The target was a phage head-tail joining protein from Oscillospiraceae.

Target sequence: MSIMSNMQRVSLLRNVPIRSPTTGAVEQHLQSVGSIDMAIYQDDTLRISQTVQGDVTSHIGISAETAAKTDDVIVCADNRQYKVCTMPVGGRYKMVRLKELTGSDG

Starting Fv, heavy (HC) and light (LC) chains, each numbered sequentially: VH: EVQLVESGGGLVQPGGSLRLSCAASGFSISSSLIHWVRQAPGKGLEWVGWILPGIDLTDYADSVKGRFTISADTSKNTAYLQMNSLRAEDTAVYYCARGFGALAYWGQGTLVTVSS VL: DIQMTQSPSSLSASVGDRVTITCRASQDVGSYLAWYQQKPGKAPKLLIYSASSLQSGVPSRFSGSGSGTDFTLTISSLQPEDFATYYCQQSYSYRYTFGQGTKVEIK

Folding the sequences together gives this model.
Amino acid sequence: MSIMSNMQRVSLLRNVPIRSPTTGAVEQHLQSVGSIDMAIYQDDTLRISQTVQGDVTSHIGISAETAAKTDDVIVCADNRQYKVCTMPVGGRYKMVRLKELTGSDG
Amino acid sequence: EVQLVESGGGLVQPGGSLRLSCAASGFSISSSLIHWVRQAPGKGLEWVGWILPGIDLTDYADSVKGRFTISADTSKNTAYLQMNSLRAEDTAVYYCARGFGALAYWGQGTLVTVSS
Amino acid sequence: DIQMTQSPSSLSASVGDRVTITCRASQDVGSYLAWYQQKPGKAPKLLIYSASSLQSGVPSRFSGSGSGTDFTLTISSLQPEDFATYYCQQSYSYRYTFGQGTKVEIK
Repeated sequence: MSIMSNMQRVSLLRNVPIRSPTTGAVEQHLQSVGSIDMAIYQDDTLRISQTVQGDVTSHIGISAETAAKTDDVIVCADNRQYKVCTMPVGGRYKMVRLKELTGSDG
Repeated sequence: EVQLVESGGGLVQPGGSLRLSCAASGFSISSSLIHWVRQAPGKGLEWVGWILPGIDLTDYADSVKGRFTISADTSKNTAYLQMNSLRAEDTAVYYCARGFGALAYWGQGTLVTVSS
Repeated sequence: DIQMTQSPSSLSASVGDRVTITCRASQDVGSYLAWYQQKPGKAPKLLIYSASSLQSGVPSRFSGSGSGTDFTLTISSLQPEDFATYYCQQSYSYRYTFGQGTKVEIK
């Protein structure tokens, strides 16, 4: 296991409302809305917790870019995926709280 | 095992300077958020600031901003607290700690006494 | 910055008592709150993280609850080793702040 500080290019996916041409109903579809540079760090507390779900974030994302929003899905080049849990705050770099998405479609 | 060891505390006159070290082992500080937290004698805990050494990002409490500087040398796996323009109210045990959320890892602390 | 106010500042209790300590944040901090125990001459020890998650190695008599602005640490049956000072701390803003502490003393 390695905790590495790497700035990497990640994709942002966001649920957007799209009207179904077949049913006329508005459906949520996960679409790419861009890419940003982000460094992703594993939160040490996760390994100690093991059993807690819900509000516990698993990772911290650091980016100078402001495009990410709560509930976006971050997709890395190695196909790891993270849900954005909090709105970015702070100065030059935004510290974005992330939850790793495991074994599921994002 | 994760360890943090502070050093460099001592007696210093008001207006003086002192540099504290936080030597880390069992993990790389380049992938960690490293904090300084202080505690004046008989008082509560006060967050001083943090550094994210991989990108040299820092933040500070208002009480020390402009006087204290946090830095790191990743090749030595060590964080530093440079304290300038010291005042009597800066007298405290200084801890370094690690955590992105809760602070699960703490050093033993090093005492800084600012006195004439 | 987010101010953290603990209540009470101190309390006296007997072994076996149920002890409740409260912490109020000046603004919504979600669940990004931790509780620490500190004994004289020692570094703080993490008890609870994420408001209600028990840190590994911490006895189950400790529990945390709350979210947003109001949080509680409970010790269900006070033991002799629990006489200490307790601190809450928020990490929502990453400009970390601690409560002023609650000293739990023997009655």

All structures and binding outcomes were predicted in silico, not measured.

## Mutant 1

HC Ile55→Phe, Gly101→Val and Tyr105→Phe, with LC Tyr94→Arg, probably left predicted binding about as tight. The pose shifted. In CDR-H2, Phe55 kept target Ile62 and added Ile3, Met7 and Tyr93. HC Val101 made a backbone hydrogen bond to target Asp43, and HC Phe105 met Thr45. LC Arg94 exchanged the tyrosine's contacts with target Met95 and Arg97 for Val89 and Gly90. Gains and losses may have cancelled, and the starting design remained the running best.

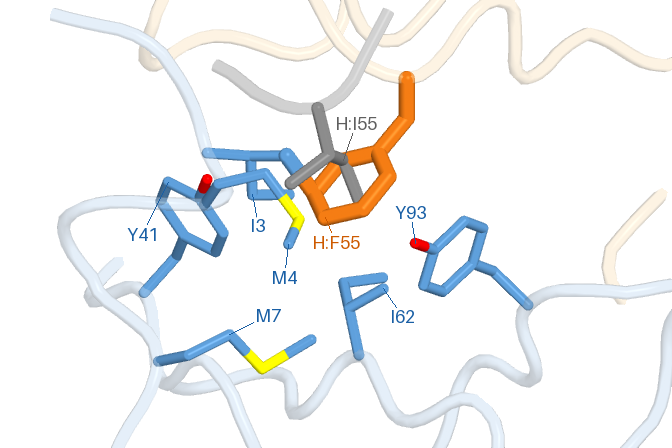
HC Ile55→Phe near target Met7, Ile62 and Tyr93, with the old side chain gray, the new one orange and target residues blue. Each close-up shows one of several predicted models, with close polar atoms joined by dashes; the description keeps to bonds found in a majority of the models.

## Mutant 2

This mutant carried HC Ser30→Gly and LC Ser93→Tyr. Predicted outcome: loss of affinity. No reliable pose emerged. HC Ser30 had only grazed target Tyr41 and LC Ser93 had no stable contact, so the contacts did not explain the loss.

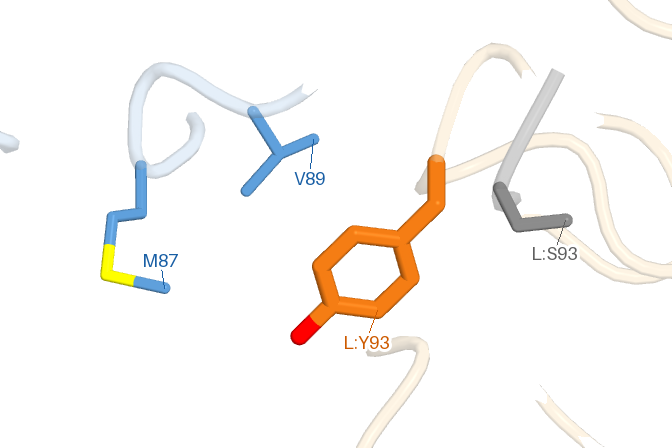
LC Ser93→Tyr with target Met87 and Val89.

## Mutant 3

With HC Ile55→Trp and Arg98→Val, plus LC Tyr92→Ser and Tyr94→Val, the modelled binder bound far less avidly. Its placement was uncertain. Valine could reproduce neither the salt bridge from HC Arg98 to target Asp44 nor the hydrogen bond from LC Tyr94 to target Arg97. Either loss could have contributed, but neither was isolated.

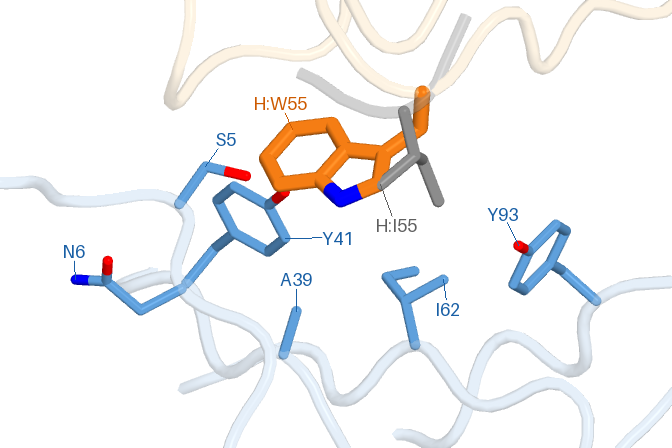
HC Ile55→Trp, overlaid on the earlier pose, near target Tyr41, Ile62 and Tyr93.

## Mutant 4

HC Leu33→Trp and LC Gln55→Val probably left predicted binding about as tight. In CDR-H1, the larger Trp33 reached target Ile60 and Met95, where leucine had made no lasting contact. LC Val55 still lay against target Ile48, but LC Tyr32 lost Thr57. The added hydrophobic contact brought no net benefit.

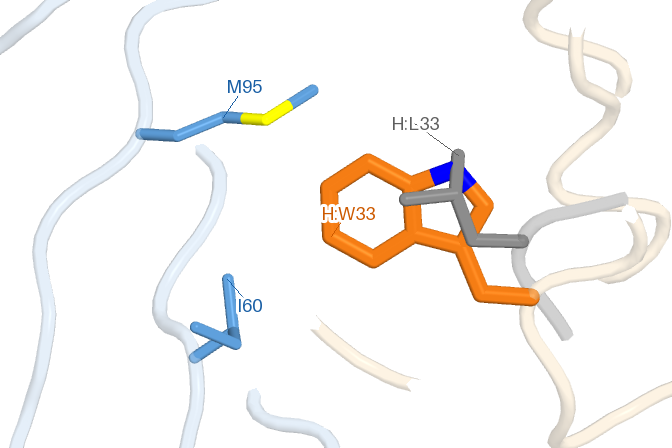
HC Leu33→Trp with target Ile60 and Met95.

## Mutant 5

The substitutions were HC Ser31→Val and LC Tyr32→Phe. Predicted outcome: loss of affinity. The complex could not be modelled confidently. HC Ser31 had only brushed target Tyr41, whereas Tyr32 in CDR-L1 had rested against Thr57, Thr86 and Arg97. Its hydroxyl may have suited these polar neighbours, although it had formed no hydrogen bond with them.

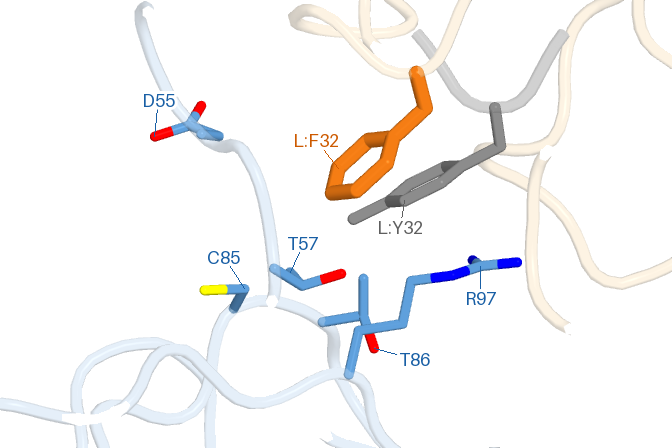
LC Tyr32→Phe near target Thr57, Thr86 and Arg97.

## Mutant 6

With HC Ser31→Thr and Ala102→Leu, the binder was expected to bind much as before. HC Thr31 remained marginal to target Tyr41. In CDR-H3, Leu102 reached target Leu46, where alanine had only grazed Thr45. HC Leu33 gained target Met95 and LC Tyr32 lost Thr57, an apparently even exchange.

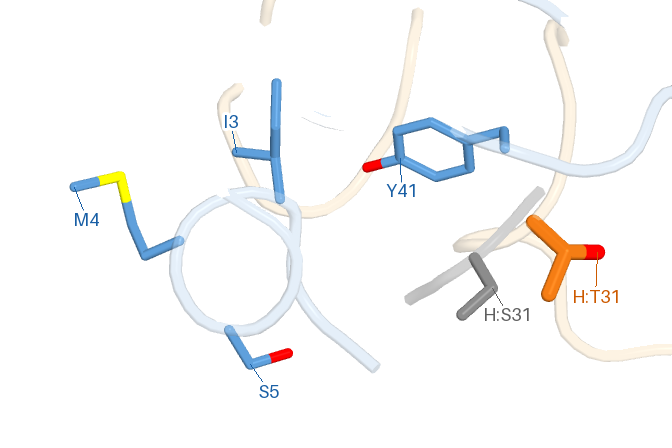
HC Ser31→Thr near target Ile3, Met4 and Tyr41.

## Mutant 7

LC Tyr32→Arg and Ser91→Arg probably left the binder holding the target far less tightly, as predicted without a dependable pose. Both original residues had contacted target Arg97, Tyr32 by packing and Ser91 through its backbone. Charge repulsion from placing arginines beside Arg97 was a plausible cause.

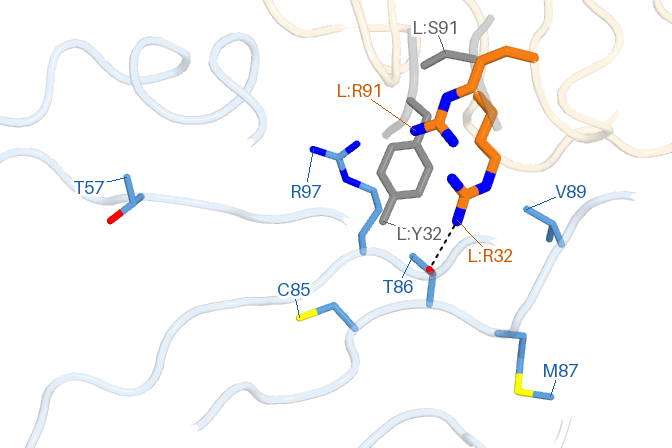
LC Tyr32→Arg and Ser91→Arg near target Thr57, Thr86 and Arg97.

## Mutant 8

This mutant combined HC Ser31→Tyr and Phe100→Met with LC Tyr49→Arg and Ser50→Asp. Predicted outcome: a large loss of affinity. No convincing pose was found. The substitutions removed the HC Phe100 ring from target Tyr41, Asp43 and Ile60, and the LC Tyr49 ring from Thr45 and Ser49. Flexible replacements may have filled these sites poorly, though no single cause was isolated.

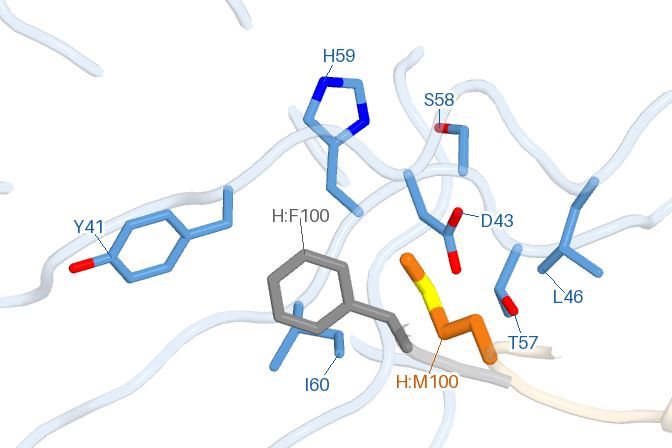
HC Phe100→Met near target Tyr41, Asp43 and Ile60.

## Mutant 9

With HC Leu33→Met and Leu57→Ala, predicted affinity was essentially unchanged. HC Met33 gained target Met95, while LC Tyr32 again lost Thr57. In CDR-H2, Ala57 still touched target Tyr93, suggesting that leucine's extra bulk had contributed little.

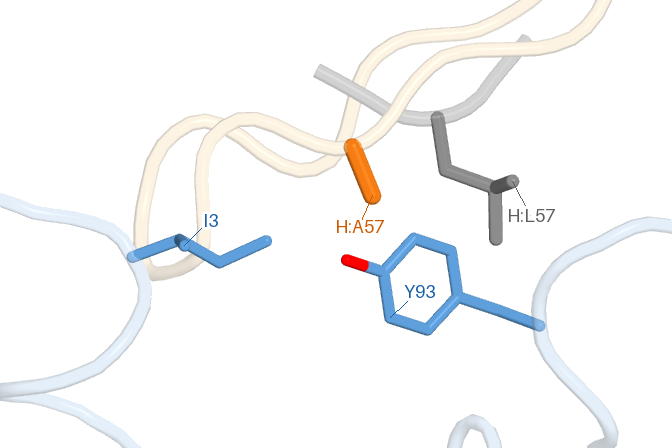
HC Leu57→Ala with target Ile3 and Tyr93.

## Mutant 10

HC Gly101→Ser and LC Tyr49→Phe probably left the binder holding the target far more tightly, by prediction. Where glycine had scarcely reached target Asp43, Ser101 in CDR-H3 hydrogen-bonded to it; a small hydroxyl donor suits a carboxylate. Framework residue LC Phe49 stayed against target Thr45 and Ser49 but gave up the hydrogen bonds to Ser49, which were evidently dispensable here. HC Ser32 also gained a hydrogen bond to target Asp44, and LC Tyr94 reached Val89. Both substitutions were carried forward in the new running best, their separate effects unresolved.

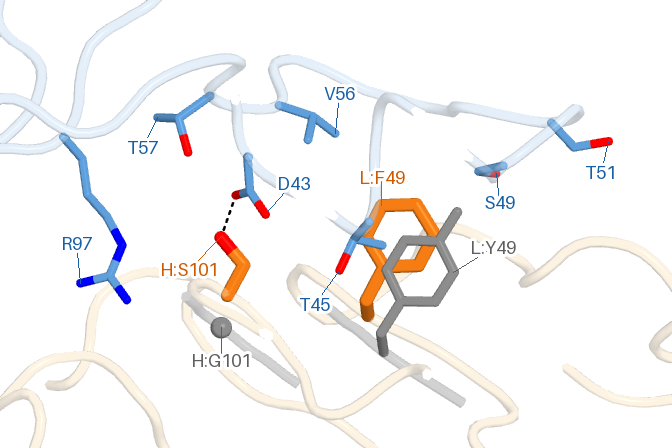
LC Tyr49→Phe and HC Gly101→Ser near target Asp43, Thr45 and Ser49.

## Mutant 11

The substitutions were HC Ser31→Val, Gly99→Glu and Tyr105→Val, with LC Tyr94→Val. Predicted outcome: a large loss of affinity. The pose was unresolved. HC Glu99 introduced a negative charge where glycine had bordered target Asp44. The valines removed aromatic packing from HC Tyr105 on target Ile48 and from LC Tyr94 on Val89, Met95 and Arg97. Repulsion and lost packing could both have contributed.

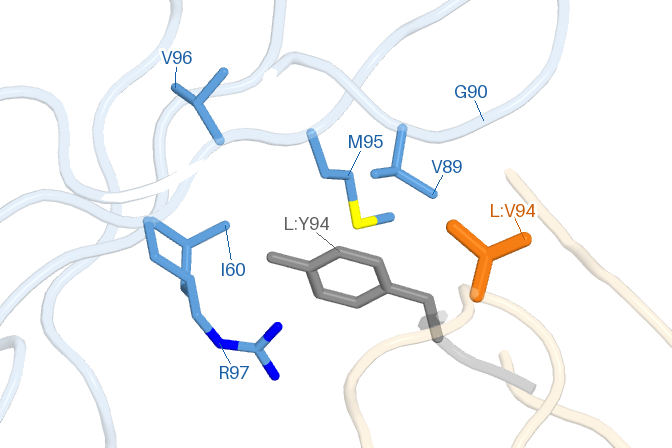
LC Tyr94→Val, overlaid on the earlier pose, near target Val89, Met95 and Arg97.

## Mutant 12

With HC Ile55→Leu and Ala102→Leu, the modelled binder bound more avidly. HC Ile55 had contacted target Met4 in the running best; the differently branched leucine met a largely hydrophobic patch of Met7, Ala39, Tyr41 and Ile62. HC Leu102 settled against Asp44 and Thr45 in the target's helix. HC Ser101 added hydrogen bonds to target Asp43 and Arg97, although HC Ser32 lost its bond to Asp44.

Leu102 had brought no evident benefit in mutant 6, so the gain may have depended on Leu55 or on the changed background. This mutant became the running best.

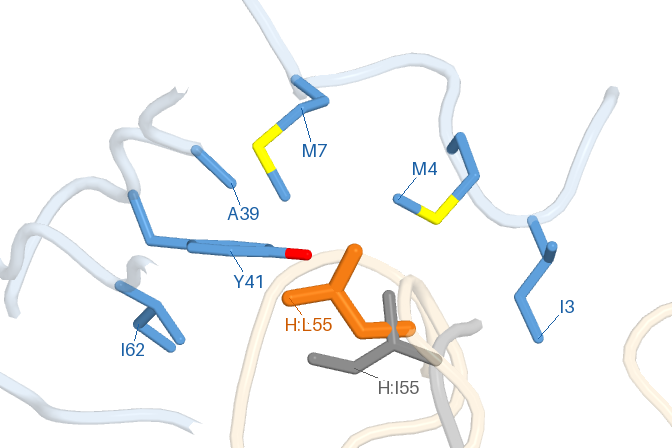
HC Ile55→Leu near target Met4, Met7, Ala39, Tyr41 and Ile62.

## Mutant 13

HC Ser32→Thr, Pro53→Ala and Leu57→Tyr, with LC Ser56→Lys, probably tightened predicted binding. HC Leu57 had touched only target Tyr93. Tyrosine, offering both a ring and a hydroxyl, lay against Arg92, Tyr93 and Met95 and hydrogen-bonded to the backbone of Gly91 and Tyr93. In CDR-L2, Lys56 replaced a glancing contact with packing on target Ile48 and Ser49 and hydrogen bonds to the backbone of Arg47 and Ile48.

HC Thr32 only skimmed target Tyr41 and HC Ala53 made no stable contact, so Tyr57 and Lys56 were the likelier contributors. All four substitutions entered the running best.

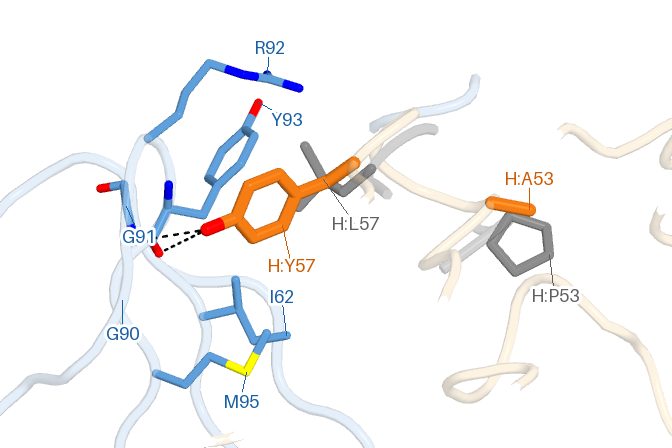
HC Leu57→Tyr and Pro53→Ala near target Gly91, Arg92, Tyr93 and Met95.

## Mutant 14

This mutant carried HC Arg98→Ile and LC Phe49→Val. Predicted outcome: loss of affinity. HC Ile98 left the interface, removing the salt bridge to target Asp44 along with an unfavourable approach to Arg47. The smaller LC Val49 kept target Thr45 but lost Ile48 and Ser49, and HC Ser101 lost its backbone bond to Asp43. Both substitutions thus reduced contact with the target's helix.

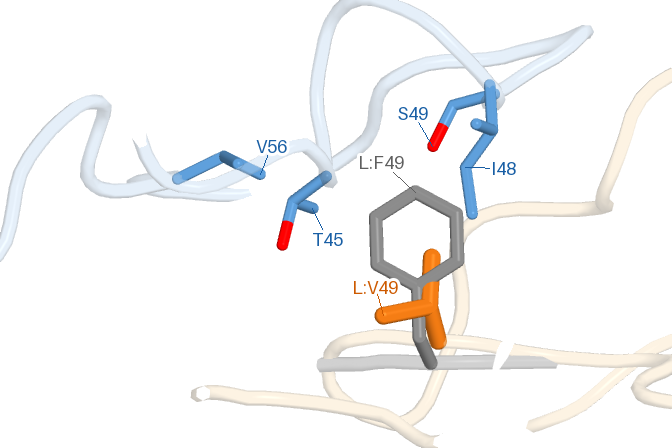
LC Phe49→Val near target Thr45, Ile48 and Ser49.

## Mutant 15

With HC Phe100→Asn and Ser101→Asp, the binder was expected to bind less avidly. HC Asn100 kept target Ile60 and touched Asp43 but lost Tyr41. HC Asp101 formed a salt bridge with target Arg97, yet put a like charge beside Asp43, to which serine had hydrogen-bonded. LC Ser91 and Tyr94 each lost a hydrogen bond to Arg97. The salt bridge and new contacts elsewhere apparently did not compensate.

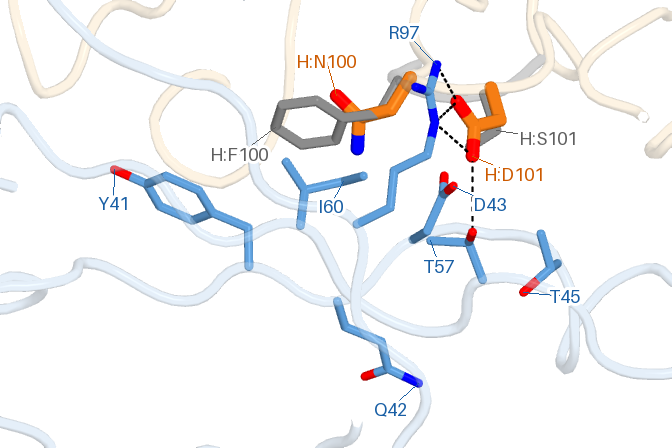
HC Ser101→Asp and Phe100→Asn near target Tyr41, Asp43, Ile60 and Arg97.

## Design preferences

Mutant 13 was the best overall, with a confidently modelled interface and far stronger predicted binding than the start. It carried HC Ser32→Thr, Pro53→Ala, Ile55→Leu, Leu57→Tyr, Gly101→Ser and Ala102→Leu, with LC Tyr49→Phe and Ser56→Lys.

Final sequence: VH: EVQLVESGGGLVQPGGSLRLSCAASGFSISSTLIHWVRQAPGKGLEWVGWILAGLDYTDYADSVKGRFTISADTSKNTAYLQMNSLRAEDTAVYYCARGFSLLAYWGQGTLVTVSS VL: DIQMTQSPSSLSASVGDRVTITCRASQDVGSYLAWYQQKPGKAPKLLIFSASSLQKGVPSRFSGSGSGTDFTLTISSLQPEDFATYYCQQSYSYRYTFGQGTKVEIK

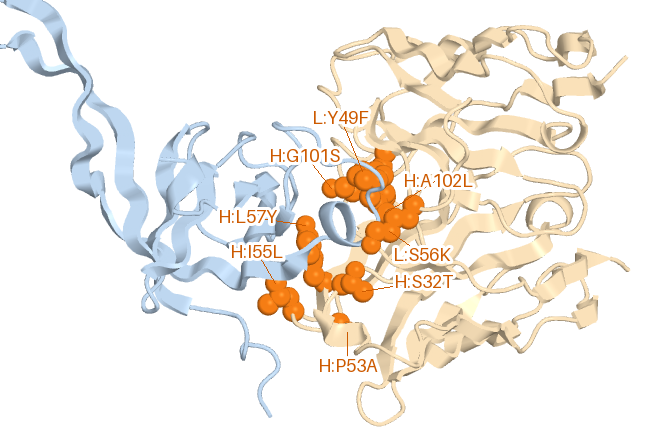
The final complex, with the target pale blue, the binder pale orange and side chains differing from the start as orange spheres.

Substitutions were always tested together, so positional preferences remained inferences. At the target's charged centre, the predictions favoured a small, neutral hydroxyl at HC 101, linking Asp43 and Arg97, and arginine at HC 98, paired with Asp44. LC Tyr32, Ser91 and Tyr94 completed the setting of Arg97.

On the target's strands and adjoining loops, they favoured an aromatic ring at HC 100 against Tyr41 and Ile60, leucine at HC 55 against Met7, Ile62 and Tyr93, and tyrosine at HC 57 to reach the backbone of Gly91 and Tyr93. HC Trp50 covered target Met95. Along the target's helix, they favoured hydrophobic LC Phe49 and HC Leu102 against Thr45 and Ile48, with LC Lys56 bonding to the backbone.

They disfavoured designs with acidic residues near target Asp43 or Asp44, arginines at LC 32 and 91, loss of HC Arg98, non-aromatic residues at HC 100 or LC 49, or valine at LC 94. Extra hydrophobic contact from HC 33 brought no predicted gain.